Fitting a nanobody to a CheY-like receiver domain

The starting design is a nanobody of 116 residues with no reliably predicted way of sitting on its target, a CheY-like response regulator receiver domain protein from Anaeromyxobacter. All structures and binding effects here are computed estimates that only experiments could confirm.

Target sequence: METAGNVVRRVILVEDDPGMREAIRALLVRVGYQVAPAVDGAEAWELLARGPRPAAVLVDLYTPRMTGHDLVARIRRTPRLAVVPIIAMSGERASRDRPAAEAFLEKPFSREQLEWALEQVGAD

Starting nanobody: QLQLVESGGGLVQAGGSLRLSCTASGSTLAAGWFRQGPGKEREFVAVIFWKTGSKYYVDSVKGRFTISRDNAKNTLYLQMNSLKSEDTAVYYCAARPAGPSPEMYWGKGTRVTVSS

Co-folded model of the target and the binder:
Amino acid sequence: METAGNVVRRVILVEDDPGMREAIRALLVRVGYQVAPAVDGAEAWELLARGPRPAAVLVDLYTPRMTGHDLVARIRRTPRLAVVPIIAMSGERASRDRPAAEAFLEKPFSREQLEWALEQVGAD
Amino acid sequence: QLQLVESGGGLVQAGGSLRLSCTASGSTLAAGWFRQGPGKEREFVAVIFWKTGSKYYVDSVKGRFTISRDNAKNTLYLQMNSLKSEDTAVYYCAARPAGPSPEMYWGKGTRVTVSS
């Protein structure tokens, strides 16, 4: 009766564009993750504050109300969450927007690029 | 279960330096330092992520504190320079172990007292 093989890896996905959010969610599910979607940093914070630590947070840096940058900063300052892996997504080169994230994905990205990023941050 | 043991705390004069160590019982993917001053909530100090090498500090310690690690010894360090009385706190190490679990583990803390 091992439950270790049934450990579900949960990713919080922060993306305000509904089409993009669904596309990335589907890709994450295909890779083997459960996905908790959020439209912005404020909704994502609710999930983080009230729920279990996720295996990773995949965040678009440019979301309304609470930007991805603001969310990342808040995660890092919160002791319970400070070591949660963060993968930042952007349509721009990430070198100019370096939040406290462990990996960066330039949109659009492939399944292979997503899998690589998840491996690099230790979410797999 | 990952075990974390801090050391290196003590009494130091303002303007002085201390080096804290945190030895882990196994490999980590991310580790950091937190502190709790008298009558205050525990606050973030610094974090380092293994694969990317990314380091992040709270503003009040930037330029004065340096987080680093020794991979061979599974040891995390915090070099604290130009210490101020407001740095007085119990310093805690926290880490996420290598592997699939998102678990986070804490040490028991080491006391740093900065006298004026």

Residues are numbered sequentially along each chain, without an antibody numbering scheme. Each variant is made from, and compared with, the parent sequence, meaning the best design so far.

Is the M104E variant predicted to be an improvement on the parent sequence?

Result: No, it is a step backward. The replacement puts a negative charge in place of a flexible, hydrophobic methionine in the binder's third binding loop, CDR3. Neither version has a dependable placement on the target, so contacts cannot explain the loss.

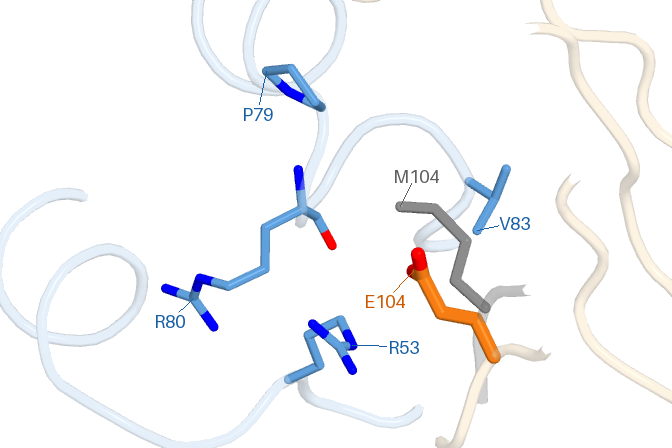
M104E is shown with target Arg53, Pro79, Arg80 and Val83, the old side chain in gray, the new one in orange and the target's residues in blue. Dashes in these pictures mark polar contacts in a single prediction; the text follows the consensus of the predictions, so the two can differ.

Does F49S sacrifice binding strength?

Result: Yes, predicted strength falls. Near the start of the binder's CDR2, a large aromatic ring gives way to a small polar serine. That generally leaves less surface to bury, but with both poses uncertain, no particular contact can be blamed.

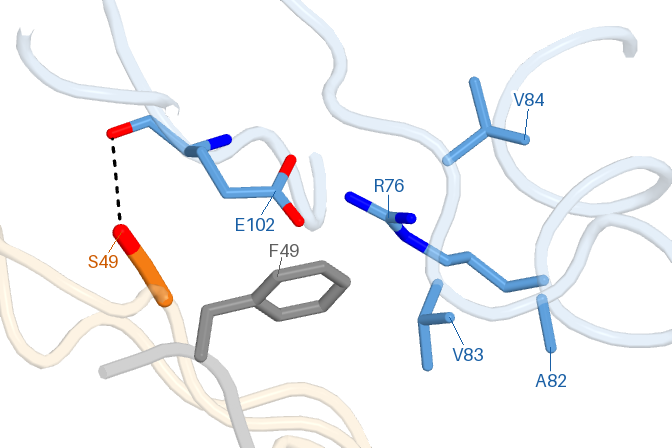
F49S is shown with target Arg76, Ala82, Val83 and Glu102.

Could A30R and S54Y together cost the binder some of its grip?

Result: Yes, the modelled grip loosens. Both replacements add bulk, a charged arginine in the CDR1 region and an aromatic tyrosine in CDR2. The binder still finds no settled position, and the two effects cannot be separated.

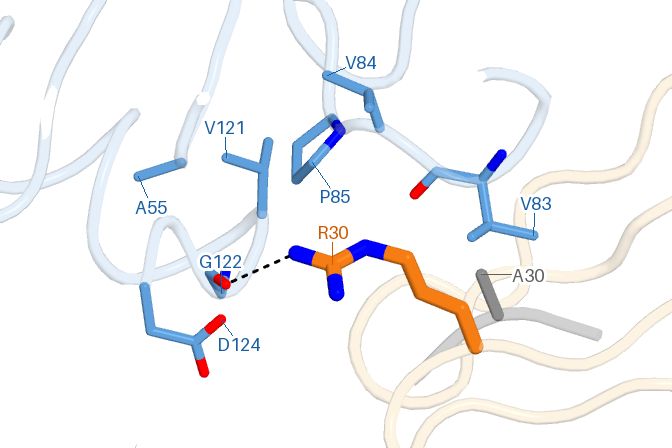
A30R is shown with target Val83, Pro85, Val121 and Asp124.

Is the variant combining Y56F and R96Y worth pursuing for binding?

Result: No, it is predicted to bind worse. Binder position 56, just past CDR2, loses a hydroxyl, while position 96 in CDR3 trades a positive charge for an aromatic ring. There is no trustworthy interface, before or after, to show which matters.

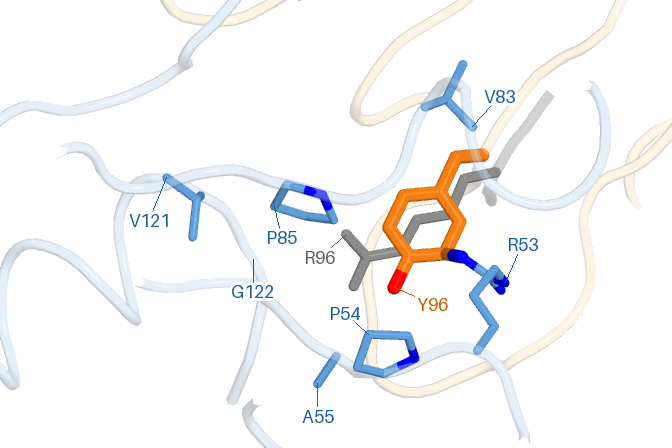
R96Y is shown with target Ala55, Val83, Pro85 and Val121.

Is the A30G variant a poorer binder than the parent sequence?

Result: Yes, it is predicted to be poorer. Glycine removes a methyl group and frees the binder's backbone, but the placement stays unresolved and so does the cause. The starting design remains the parent sequence.

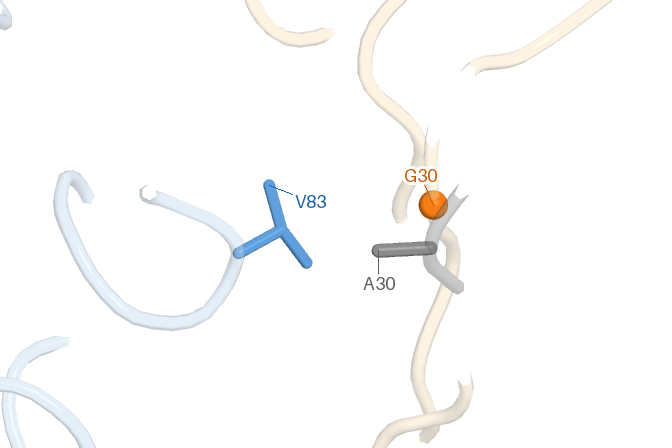
A30G is shown with target Val83.

What does P102T do to affinity for the target?

Result: It greatly raises predicted affinity, and the variant becomes the parent sequence. With Pro102 in CDR3, the binder had no definite pose. Now Thr102 rests against target Arg53 and Ala55, hydrogen bonds through its own backbone to Arg53, and also bonds to that arginine's backbone. Proline restricts a loop's shape and lacks a backbone NH, whereas threonine offers both an NH and a hydroxyl. These differences plausibly let the binder's loop pair with the target's.

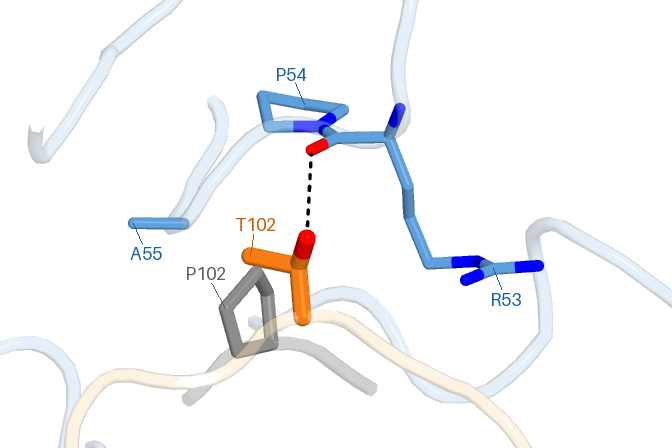
P102T is shown with target Arg53, Pro54 and Ala55.

Is E103K expected to improve on the parent sequence?

Result: No, predicted binding worsens. Binder Glu103 only grazes target Arg53, and lysine does the same. A positive charge may be less welcome near that arginine than a negative one, although the contacts themselves show no difference.

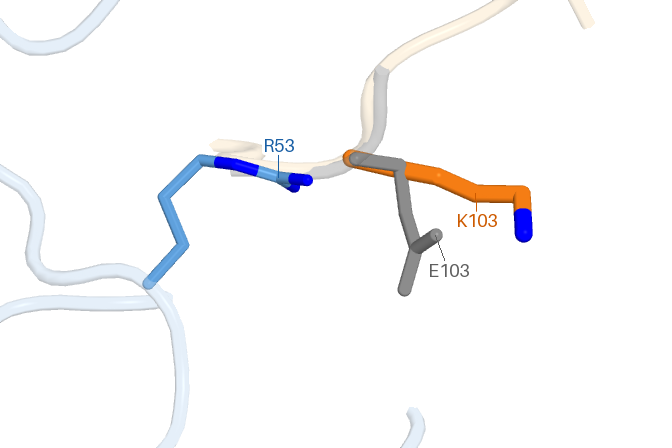
E103K is shown with target Arg53.

Does pairing P100R with E103T sacrifice binding strength?

Result: Yes, a great deal of predicted strength is lost. Binder Pro100 merely brushes target Val7, whereas Arg100 presses against target Arg9, bringing like charges together. Thr103 keeps only the faint contact with target Arg53. Elsewhere, binder Thr52 gains packing against target Gln120, but binder Leu29 and Arg96 lose theirs with target Pro85 and Ala55, respectively. Repulsion is a reasonable suspect, though removing the glutamate may also contribute. Neither replacement is kept.

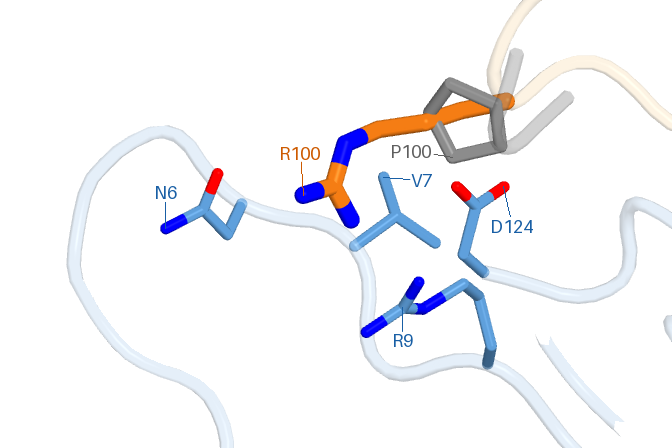
P100R is shown with target Asn6, Val7, Arg9 and Asp124.

Could P100G with M104Q loosen the binder's grip?

Result: No, the predicted grip tightens, and both replacements enter the parent sequence. Gly100 gives up proline's light touch on target Val7 and makes no lasting contact. Binder Met104 lay against target Arg53, Pro79, Arg80 and Val83. Gln104 stays against Val83 and hydrogen bonds to the backbone of target Pro79, Ala82 and Val83, a natural role for an amide beside an exposed loop.

The whole binder also shifts. Its Arg42 meets target Pro79, and its Tyr56 packs against target Pro99 and bonds to that residue's backbone. Meanwhile, binder Leu29 leaves target Pro85 and Gly122, and binder Phe44 leaves target Ala82. Glycine's flexibility may permit the move, but this variant cannot assign the gain to either replacement.

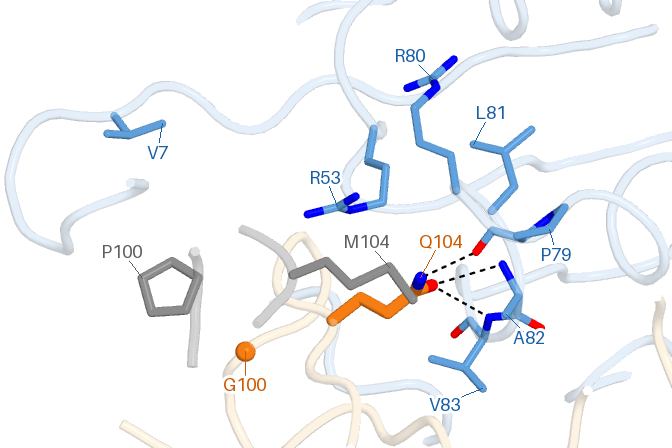
M104Q and P100G are shown with target Val7, Arg53, Pro79, Ala82 and Val83.

Is G32V worth pursuing for binding?

Result: Yes, it is predicted to bind better and is carried forward. Binder Gly32, just after CDR1, has no side chain and scarcely reaches target Val83. Valine sits against both Ala82 and Val83 of the target, probably filling a gap beside this small hydrophobic patch.

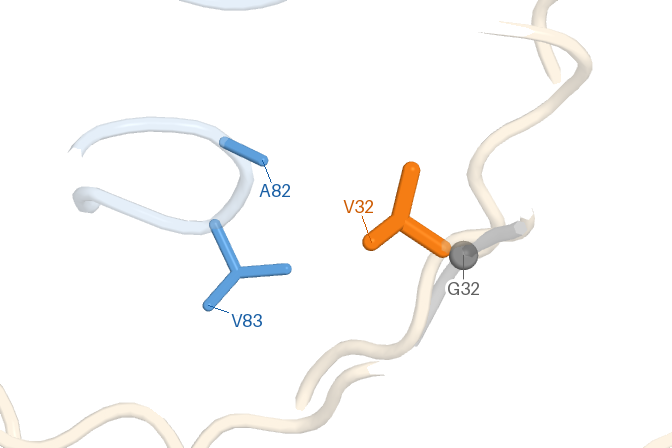
G32V is shown with target Ala82 and Val83.

Is the variant with V32L and R96G a poorer binder than the parent sequence?

Result: Yes, it is predicted to be far poorer. In the parent, binder Val32 covers target Ala82 and Val83. Binder Arg96 lies along target Val83 and Pro85, hydrogen bonds to the backbone of target Val83 and Val121, and forms a salt bridge with target Glu102. The variant no longer has a reliable pose. Glycine cannot do the work of arginine's side chain, and leucine may crowd the patch, but their shares of the loss are unknown.

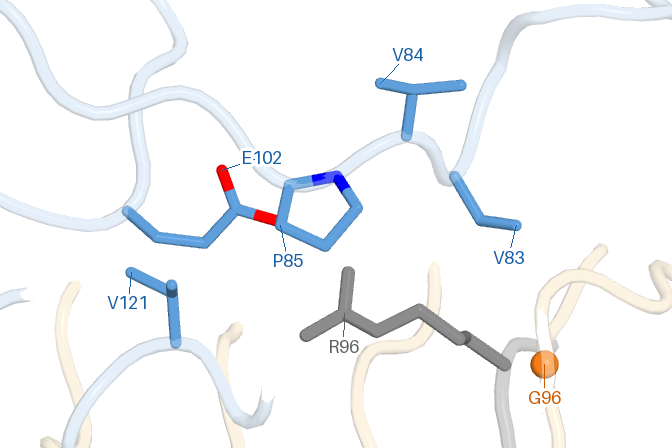
R96G is shown with target Val83, Pro85, Glu102 and Val121.

What does R96Y alone do to affinity?

Result: It sharply lowers predicted affinity. With tyrosine at position 96, the binder cannot be placed with confidence. The ring offers bulk but cannot form the salt bridge to target Glu102, and it is unlikely to reproduce arginine's backbone hydrogen bonds. Size alone appears insufficient.

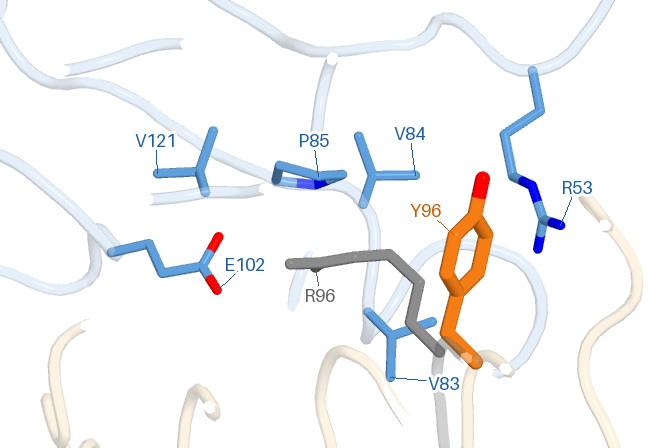
R96Y is shown with target Arg53, Val83, Pro85 and Glu102.

Would R96Q be an improvement on the parent sequence?

Result: No, the prediction is a large step backward. Binder Gln96 still touches target Val83, but the backbone hydrogen bonds, the salt bridge and the packing against target Pro85 disappear. Binder Phe34 and Ser101 also lose contact with target Thr78 and Ala55, respectively. A shorter, neutral side chain seems unable to span this site, even though it is polar.

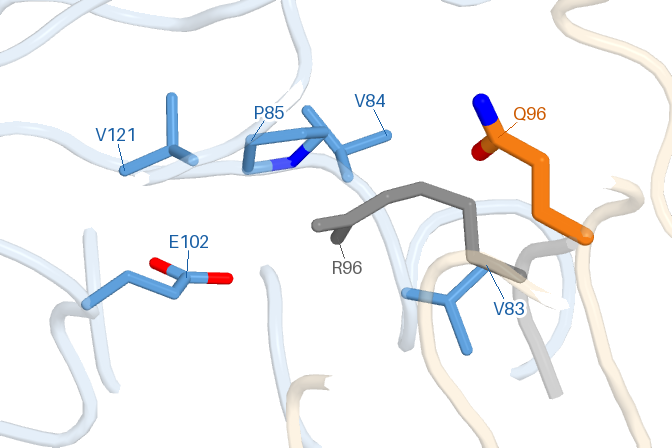
R96Q is shown with target Val83, Pro85, Glu102 and Val121.

Does A30F give up any binding strength?

Result: Yes, computed strength drops steeply. Binder Ala30 touches target Val83, and phenylalanine extends that contact to target Pro85 and Glu102. Binder Arg96 also gains a hydrogen bond to the backbone of target Gly122. However, binder Val32 loses target Val83, binder Phe44 loses target Arg76, and the salt bridge from binder Lys51 to target Glu119 breaks. The ring may act as a wedge, gaining local contact at the expense of the wider fit.

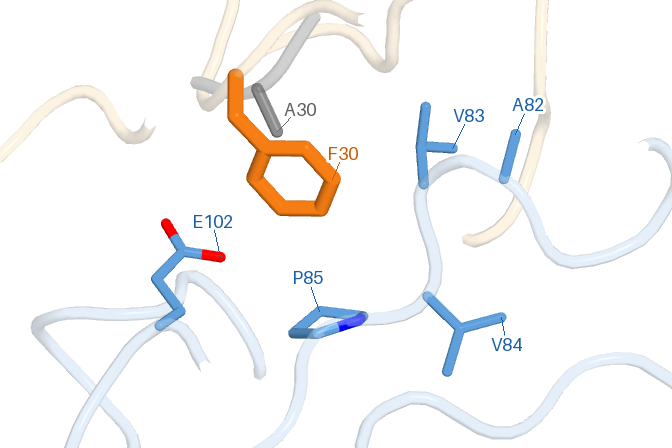
A30F is shown with target Ala82, Val83, Pro85 and Glu102.

Could R96K cost the binder some of its hold on the target?

Result: Yes, the modelled hold is much weaker. Lysine keeps the positive charge and the packing against target Val83 and Pro85. Yet it bonds to the backbone of target Gly122 instead of Val83 and Val121, and forms no salt bridge with target Glu102. Binder Lys51 also loses its bridge to target Glu119, and binder Ser101 leaves target Ala55. The site probably depends on arginine's broad guanidinium group, which can engage several partners at once.

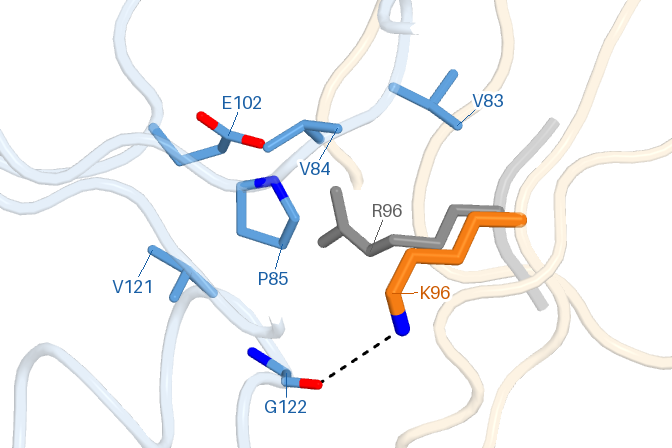
R96K is shown with target Val83, Pro85, Glu102, Val121 and Gly122.

Is the E103F variant worth taking further?

Result: No, it is expected to bind far worse. Binder Glu103 only skims target Arg53 and Val83, yet with phenylalanine the pose becomes uncertain. Such light contacts do not explain so large a loss, though the glutamate might support the loop's shape or the local charge balance.

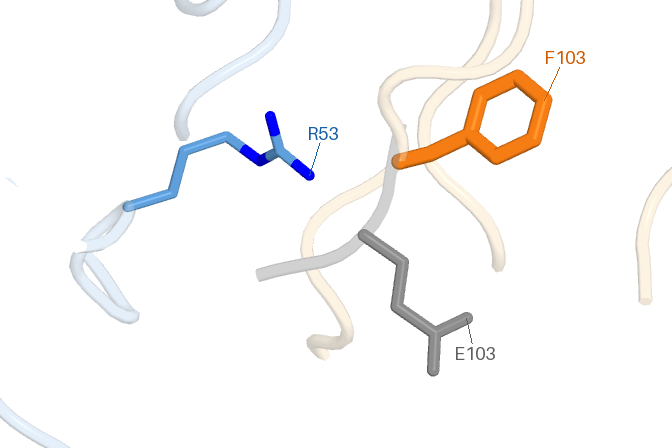
E103F is laid onto the parent's pose and shown with target Arg53.

Is the Q104M variant a poorer binder than the parent sequence?

Result: No, it is predicted to be roughly equivalent, and the parent keeps Gln104. Methionine exchanges glutamine's hydrogen bonds to the target backbone for packing against target Pro79 and Arg80, while retaining Val83. Binder Phe34 loses contact with target Thr78. Either chemistry seems to serve here. This hints that P100G mattered in the earlier paired gain, although Val32 has since changed the setting.

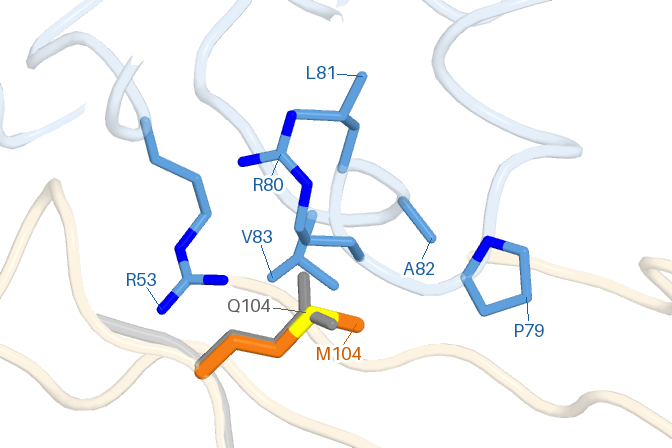
Q104M is shown with target Pro79, Arg80, Ala82 and Val83.

The best design overall carries G32V, P100G, P102T and M104Q. It is predicted to bind far better than the starting design, with a confidently modelled interface.

Final nanobody: QLQLVESGGGLVQAGGSLRLSCTASGSTLAAVWFRQGPGKEREFVAVIFWKTGSKYYVDSVKGRFTISRDNAKNTLYLQMNSLKSEDTAVYYCAARPAGGSTEQYWGKGTRVTVSS

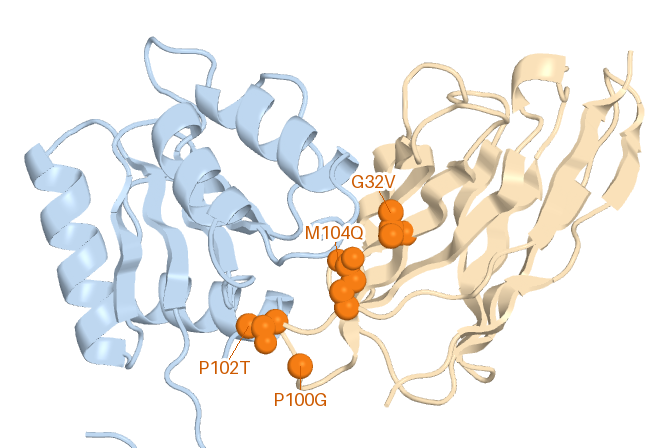
The whole final complex is shown with the target in pale blue, the binder in pale orange and the side chains that differ from the start as orange spheres.

The predictions favor a binder that covers the target loop from Thr78 to Pro85, combining compact hydrophobic contacts with hydrogen bonds to exposed backbone. Target Val83 is the center, met by binder Ala30, Val32, Arg96 and Gln104. Alanine suits position 30, valine suits 32, and either glutamine or methionine suits 104. Position 96 favors arginine, which links the target's backbone to its Glu102. At binder position 102, threonine is strongly preferred to proline and engages target Arg53 and Ala55.

Around this center, binder Phe34, Phe44, Phe49 and Trp106 lay aromatic surfaces against the target stretch from Arg76 to Pro79. Binder Thr52 and Tyr56 bond to the target backbone between Pro99 and Glu102, and binder Lys51 pairs with target Glu119. These outer positions have little or no direct testing, so their preferences are less certain.

The predictions argue against replacing binder Arg96, even with lysine, against bulk at position 30, and probably against a positive charge at position 100, near target Arg9. They also favor keeping binder Glu103 over lysine or phenylalanine, however little it appears to touch the target.